Side-chain recognition between a minibinder and a DUF2993 domain

The binding site on this DUF2993 domain-containing protein from Calotrichaceae is lined largely with nonpolar side chains from helices, strands and loops. Such groups offer few directional bonds, so a partner must achieve recognition mainly through shape while keeping its own polar atoms satisfied. Here the partner was a 65-residue minibinder with two helices. Every structure, and every gain, loss or tie described below, was computed rather than measured.

Target sequence: MPNNPGLGEQALNKAAEIGITSQLDEVENLDVNVKTDPLKLMQGELDSVKIDGEGLVMQKSLRVEELHMQVDNVAINPLSVAFGKVELTRPTQGSAKIVLTETDINCAFNSDYIRSKLQSQTINLSGQPVAVSLKQVDFHLPGQNRVELKADVQLDNNENHLVEFSAVPTVSANGKTINLENVEYPQGEESSSITQSLIDATSEILNLDNFDLQGMTLTIKGLYPEVGQFIIAAEAYVEQIPSA

Starting binder: QNLLKSILKFIAGMFQLTIGIVGTAAYLIAAKAFGDDDDDEELEKLFEKNMKRFEKLFKRFLEKN

Backbone model:
């Protein structure tokens, strides 16, 4: 092992790139940049880790066009690694920005993995639970901070409806909820009633407090729907890394 | 609703992977720099073992909804 600190950082960057790449289904590009020094490294401490990725695929179907992530002041108990655990000695803060393209979002909606999760949903329509099946989803990013969605929905009474709306996604002041504002309905009143019920159900589910993040607090800092791409900015406060 | 949830869980999972894998790699590189020759083979086995643990953890984390 060379004793040059610069070579140690290069080896760390490469090992991290290999390790992270091995956890994803596809990677077009991944660049890891770790800042530390030999004494901090021996103590399990890193000044920062920066990740810049392109074309990242997980769960065979969810593709992210770009990922930019940074974590600061990482401190790990070195002895925990010997037992296959990563025990933090202090909380770690980080930030991330991801870019999703309209094409990637539509591919994800129509993938076998996500379609299995969209089937057999139950919504509350006029006080009654109704089972719905999403047959096809067409997602569009026209710009002006709007998202547009068309979905072919089948009710459990075998009625088929086209759910179509556009809206402005917004983040609550605490960064934990996402709301759809300025909703527009190109469809008639009947489709609008079913669409509103689906929007209400969706808005309730988009609350980060309902997620089990296993030792992490995630805060949404911004949602930026642009022409053809959707940008999400988030911050994290990581207290522990789960162990098997 | 499921897509946005999946994306947010991806972001959270990437933080976990970044800290965990980089931390594991950092420990093993430091240990290799100050260990003897017998340690090199054990360190490589430990790295592979931890990568398998992260693979299992990451898949389980993403499948939880």
């Amino acid at each position: 092992m060379p004793n040059n600190p610069g070579l140690g950082e290069q080896a760390l960057n490469k090992a991290a790139e290999i390790g992270i790449t091995s956890q994803l289904d596809e990677v077009e590009n991944l660049d890891v940049n770790v800042k530390t020094d030999p004494l901090k490294l021996m103590q399990g401490e890193l000044d920062s880790v920066k990740i810049d990725g392109e074309g990242l695929v997980m769960q065979k179907s969810l593709r992210v066009e770009e990922l930019h992530m940074q974590v600061d002041n990482v401190a790990i108990n070195p002895l925990s690694v010997a037992f296959g655990k990563v025990e933090l000695t202090r909380p770690t803060q980080g930030s991330a920005k991801i870019v999703l393209t309209e094409t990637d979002i539509n591919c994800a909606f129509n993938s076998d993995y996500i379609r299995s999760k969209l089937q057999s949903q139950t919504i509350n329509l006029s006080g009654q639970p109704v089972a719905v099946s999403l047959k096809q989803v067409d997602f569009h990013l026209p710009g002006q901070n709007r998202v547009e969605l068309k979905a072919d929905v089948q009710l459990d009474n075998n009625e088929n409806h086209l759910v179509e709306f556009s809206a402005v996604p917004t983040v609550s002041a605490n960064g934990k909820t996402i709301n759809l504002e300025n909703v527009e309905y190109p469809q008639g009143e009947e489709s609008s009633s079913i669409t509103q019920s689906l929007i209400d159900a969706t808005s309730e589910i988009l609350n980060l407090d309902n997620f089990d993040l296993q030792g992490m607090t995630l805060t949404i800092k911004g949602l930026y729907p642009e022409v053809g791409q959707f940008i999400i900015a988030a911050e994290a406060y990581v207290e522990q890394i789960p162990s098997a | 609703q499921n897509l946005l949830k999946s994306i947010l869980k991806f972001i959270a999972g990437m933080f976990q992977l970044t800290i965990g894998i980089v931390g594991t790699a950092a420990y093993l590189i430091a240990a290799k720099a100050f260990g003897d020759d017998d340690d090199d083979e054990e360190l490589e086995k430990l790295f592979e073992k931890n990568m398998k643990r992260f693979e299992k953890l990451f898949k389980r984390f993403l499948e939880k909804n």

Each round mutated the parent sequence, meaning the best binder so far. Residues belong to the binder unless marked as the target's.

1. S6T+M14I altered helix 1, where S6 grazed target L62 and M14 lay against target L67 and M69. The variant ranked worse and could not be placed reliably. Both new residues branch at the beta carbon, which may have strained the helix or its fit.

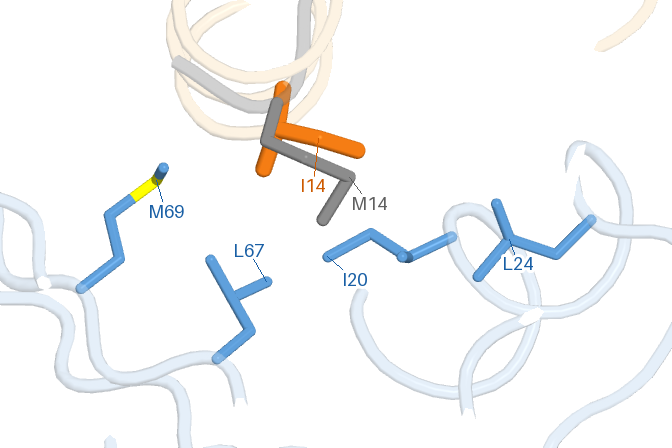
M14I near target I20, L24, L67 and M69, with the old side chain gray, the new one orange and target residues blue. Throughout, dashed lines are the polar contacts of just the one model drawn; the description keeps to bonds found in a majority of the models.

2. F61L shortened a helix 2 side chain resting on target L213. The prediction was essentially unchanged, and the parent sequence stayed. Leucine reached the same partner, suggesting that this contact did not require an aromatic ring.

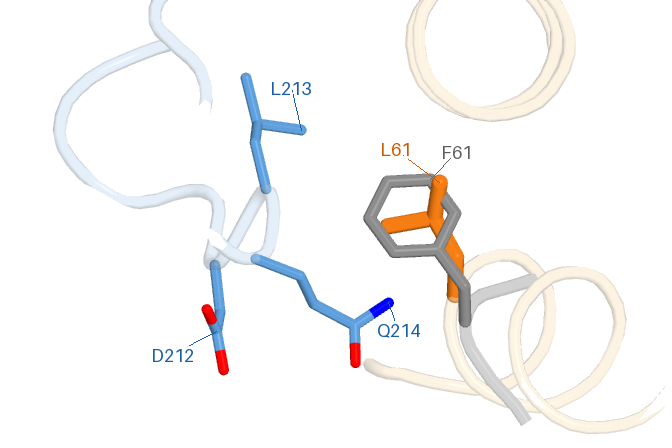
F61L beside target D212, L213 and Q214.

3. F54Y+E55I+F58N changed three helix 2 residues: F54 touched target V86, E55 made a backbone hydrogen bond to target Q23, and F58 met target L24. The design came out behind, with no dependable binding geometry. Replacing nonpolar F58 with an amide was one plausible cost, although no mutation was isolated.

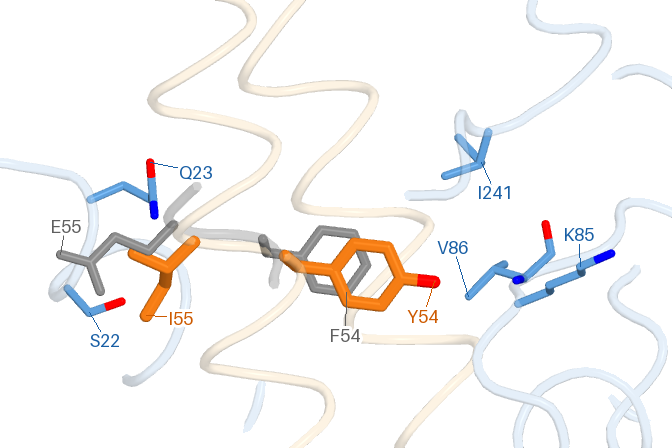
F54Y and E55I near target S22, Q23, V86 and I241.

4. In I21A+Y27R+N50F, the original I21 contacted target G19, I20 and Q23, Y27 contacted target P78 and V81, and N50 skimmed target V81, G84 and K85. The variant was inferior by the score, and its placement was uncertain. Lost bulk at 21 or a charge among nonpolar groups at 27 could have been responsible.

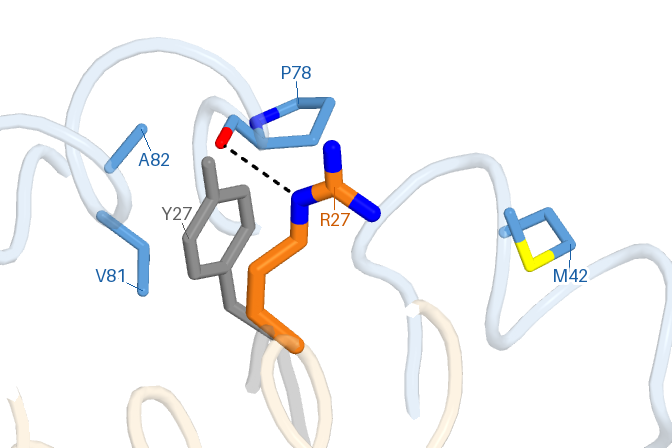
Y27R near target M42, P78, V81 and A82.

5. A12Y+K32L replaced an alanine adjoining target M216 and a lysine with no lasting partner. The result ranked worse and yielded no trustworthy complex. Tyrosine may have been too large for the space that a methyl group had occupied.

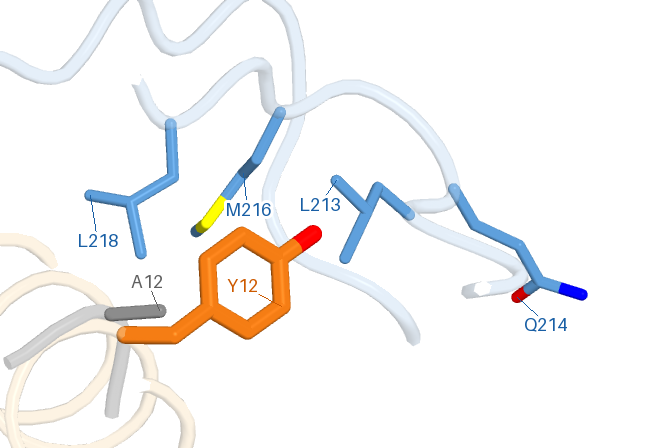
A12Y with target L213, Q214, M216 and L218.

6. Y27M+L57N exchanged the ring against target P78 and V81 and a leucine just within reach of target P242. The modelled interaction got stronger, and this became the parent sequence. M27 kept both partners and added target L41 and G44, while N57 lay loosely along target P242 to A244. Flexible methionine probably followed the nonpolar surface better, though the two mutations were not separated.

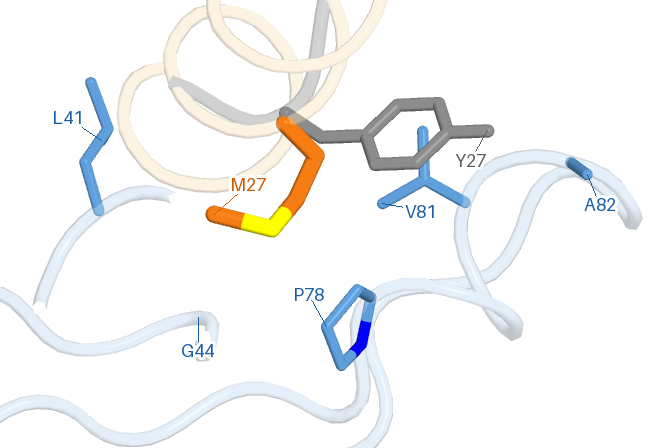
Y27M among target L41, G44, P78 and V81.

7. K59R changed a helix 2 residue that had no persistent target contact. The design ranked about the same and was not retained. Arginine likewise found no partner, consistent with a neutral exchange of exposed positive charges.

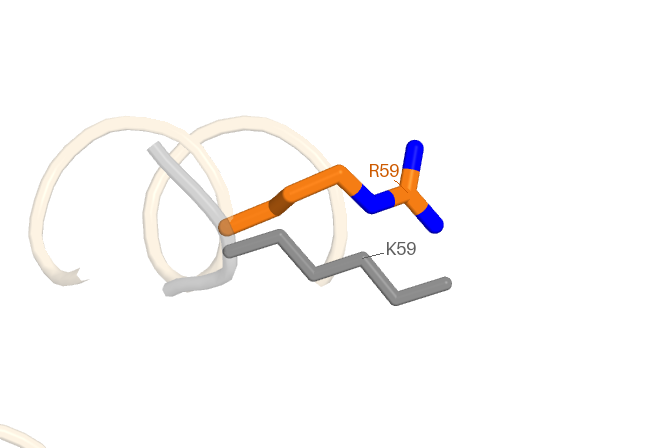
K59R, with no target residue close enough to be drawn.

8. G23L added a side chain where helix 1 only brushed target I76 and V81. It came out behind in the prediction. Leucine reached target L46, V74 and I76, so the added contacts did not explain the loss; its branched end may have fitted awkwardly.

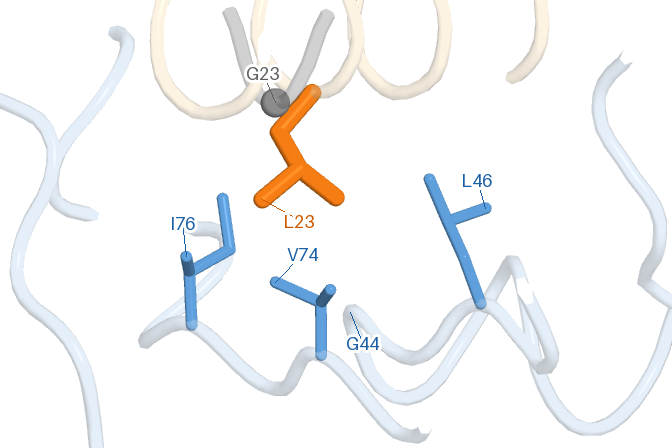
G23L facing target L46, V74 and I76.

9. I7H+K9M+F15L affected I7, against target L62, I98 and L100; K9, against target F211; and F15, in a pocket including target M69, V71, A96 and A236. The variant ranked worse, and its position on the target was unresolved. An underfilled pocket or a buried imidazole could each have contributed.

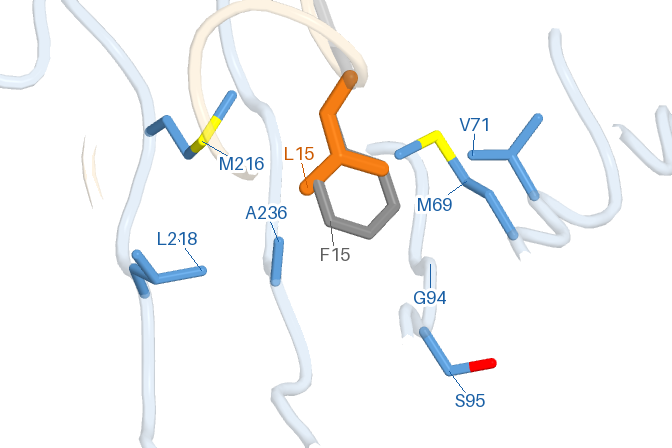
F15L surrounded by target M69, V71, M216, L218 and A236.

10. I21V removed one carbon from the residue facing target G19, I20 and Q23. The score showed no clear difference, leaving the parent sequence in place. Valine lost target Q23 but kept the other two, which apparently sufficed.

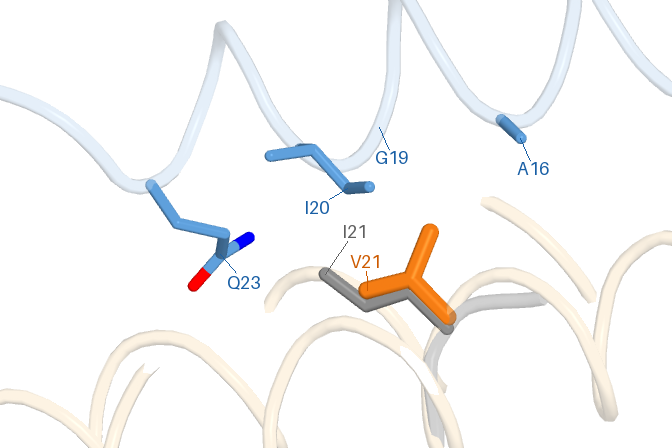
I21V beside target G19, I20 and Q23.

11. I11W+Q16M replaced the residues touching target I98 and P242, respectively. The design was inferior by the score, with no credible arrangement of the two chains. The bulky indole may have crowded the target's strands, but Q16M could also have contributed.

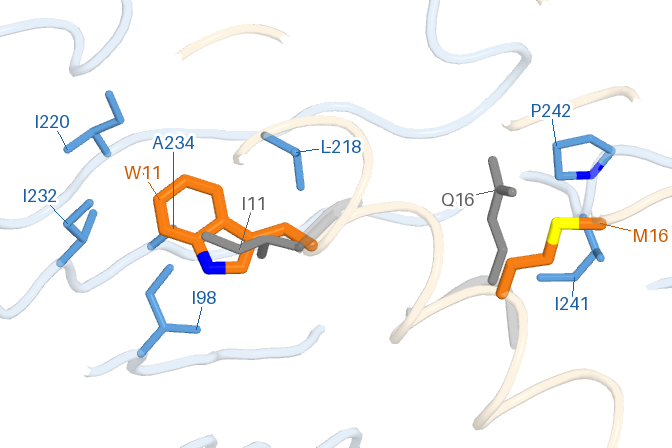
I11W and Q16M near target I98, L218, I232 and P242.

12. G23M returned to the glycine lying loosely by target I76 and V81. The variant tied with the parent sequence and was set aside. Methionine reached target L46, V74 and I76, as leucine had. Its unbranched chain perhaps fitted more easily, yet filling this space brought no predicted gain.

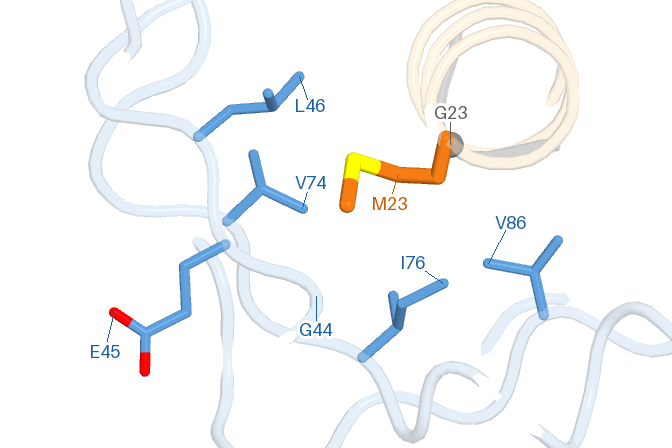
G23M near target L46, V74, I76 and V86.

13. E55K+K59R combined a charge reversal at E55, whose backbone bonded to target Q23, with a change at the unpartnered K59. The pair came out ahead and was carried forward. K55 kept that bond and added one to the backbone of target S22, while R59 approached target D25. Since K59R alone had been neutral, E55K probably supplied the gain, alone or with arginine's help; an ammonium group can donate to a carbonyl, whereas a carboxylate cannot.

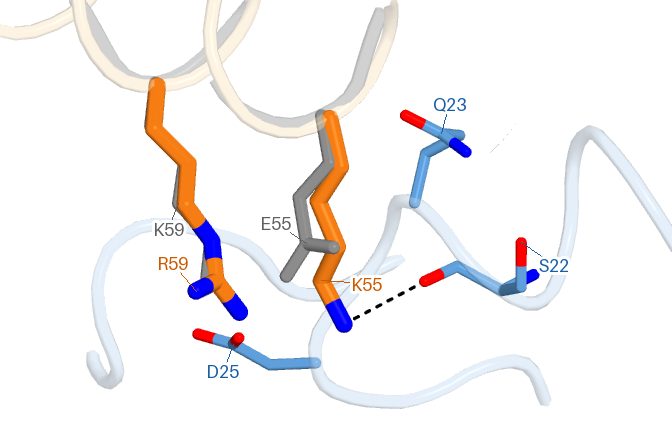
E55K and K59R near target S22, Q23 and D25.

14. L4F+I7T+F54Y changed L4, against target I178 and L206; I7, against target L62, I98 and L100; and F54, in slight contact with target Q23, V86 and I241. The variant was superior by the score and became the parent sequence. F4 met target L206 and F230, T7 retained target I98, and Y54 remained peripheral. A larger ring at 4 and a smaller neighbor one turn away may have complemented each other, although individual credit could not be assigned.

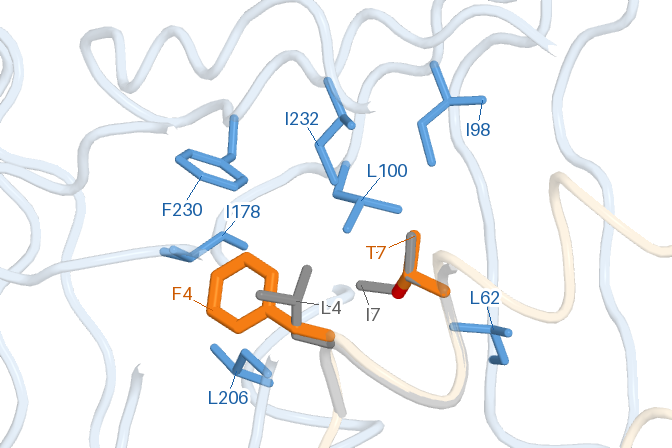
L4F and I7T among target I98, L100, L206 and F230.

15. Q1M+Y54H+F61L involved Q1, lightly touching target K117, L118 and Q121; Y54, skirting target Q23, V86 and I241; and F61, against target L213 and Q214. The ranking held level, so none was kept. M1 had no stable partner, H54 stayed marginal, and L61 preserved both contacts. These positions appeared tolerant.

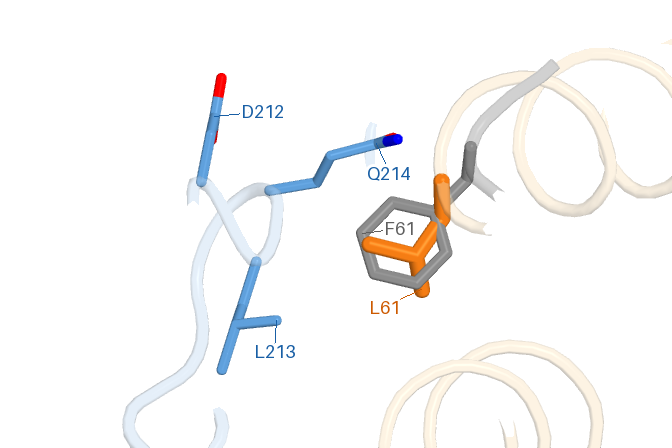
F61L alongside target D212, L213 and Q214.

16. R59Y+E63D replaced R59, which by now formed a salt bridge with target D25 and touched target M58, and E63, whose backbone bonded to target K117. The modelled interaction got weaker. Y59 hydrogen-bonded to target D25, and D63 to target Q59. Trading an ion pair for a neutral bond was a likely cost, though E63D was not tested separately.

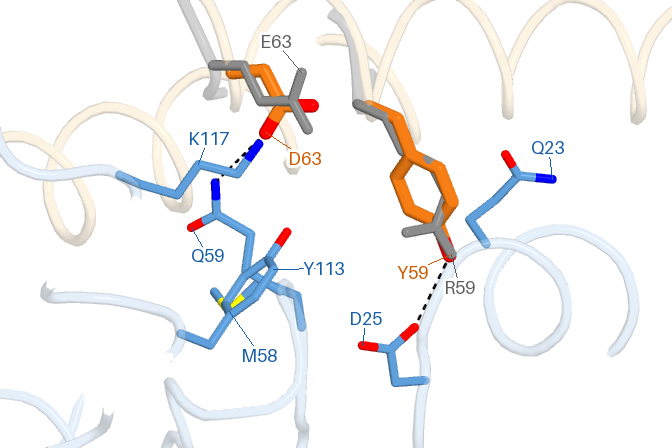
R59Y and E63D near target D25, M58, Q59 and K117.

17. F15H+N50Y changed the phenylalanine enclosed by the target's strands and the asparagine at the edge of target V81, G84 and K85. The design ranked far worse. H15 kept target M69, G94 and A236 but lost others, including target V71, A96, M216 and L218. Y50 gained a hydrogen bond to the backbone of target V81. A smaller, polar ring in a nonpolar pocket was the likeliest cause, although the mutations came together.

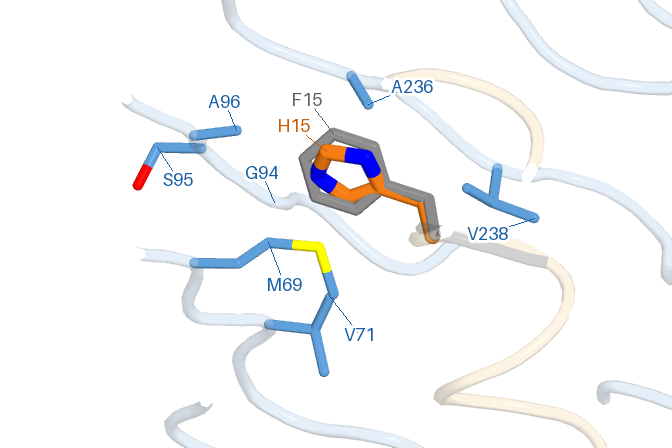
F15H amid target M69, V71, G94, A96 and A236.

18. L3V shortened a helix 1 residue touching target I105, A108 and F109. It came out ahead in the prediction and was kept. V3 gave up target I105, while neighboring F4 gained target L100, I105 and F109. The smaller residue apparently made room for the ring to settle.

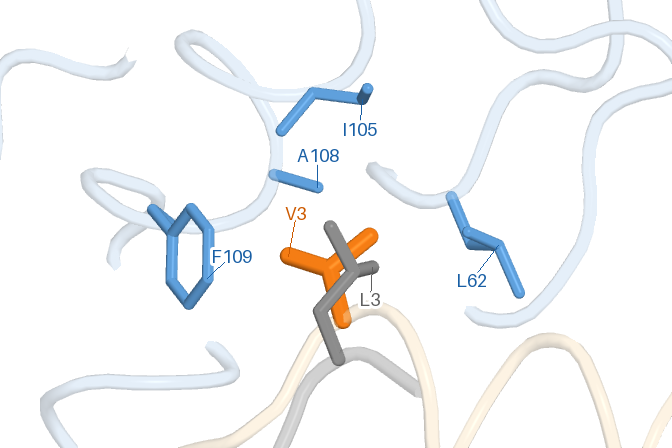
L3V near target I105, A108 and F109.

The best design overall carried L3V+L4F+I7T+Y27M+F54Y+E55K+L57N+K59R. It ranked far better than the starting binder, and its interface was predicted with confidence.

Final binder: QNVFKSTLKFIAGMFQLTIGIVGTAAMLIAAKAFGDDDDDEELEKLFEKNMKRYKKNFRRFLEKN

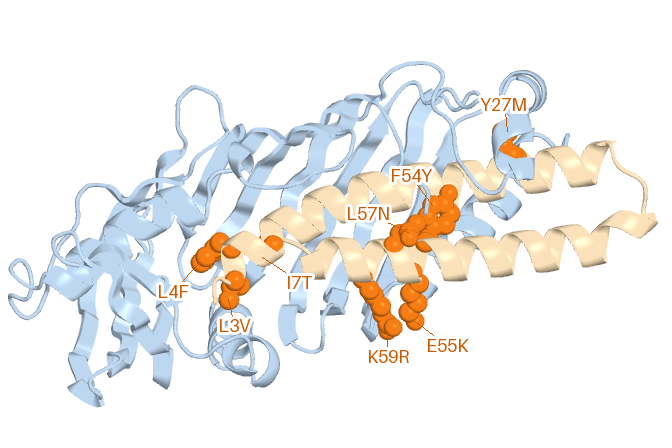
The final complex, with the target pale blue, the binder pale orange and side chains that differ from the start as orange spheres.

For this target, the predictions favored a largely nonpolar helix 1 with side chains matched to the available space. F4 sat among target L100, I105, F109, F139, L206 and F230, helped by a small V3 and accompanied by T7. F15 filled the pocket around target M69, V71 and A96, and flexible M27 spanned target L41 to V81. L8, F10, M14 and I19 supplied further hydrophobic contact, though none was varied alone. On helix 2, the favored design had positive residues at 55 and 59, near the target's S22 backbone and D25, while position 61 accepted either phenylalanine or leucine.

The predictions disfavored leucine at 23 and, less certainly because they came with other mutations, smaller or polar residues at 15, large aromatics at 11 and 12, arginine at 27, asparagine at 58 and tyrosine at 59. Added contacts alone did not guarantee stronger predicted binding.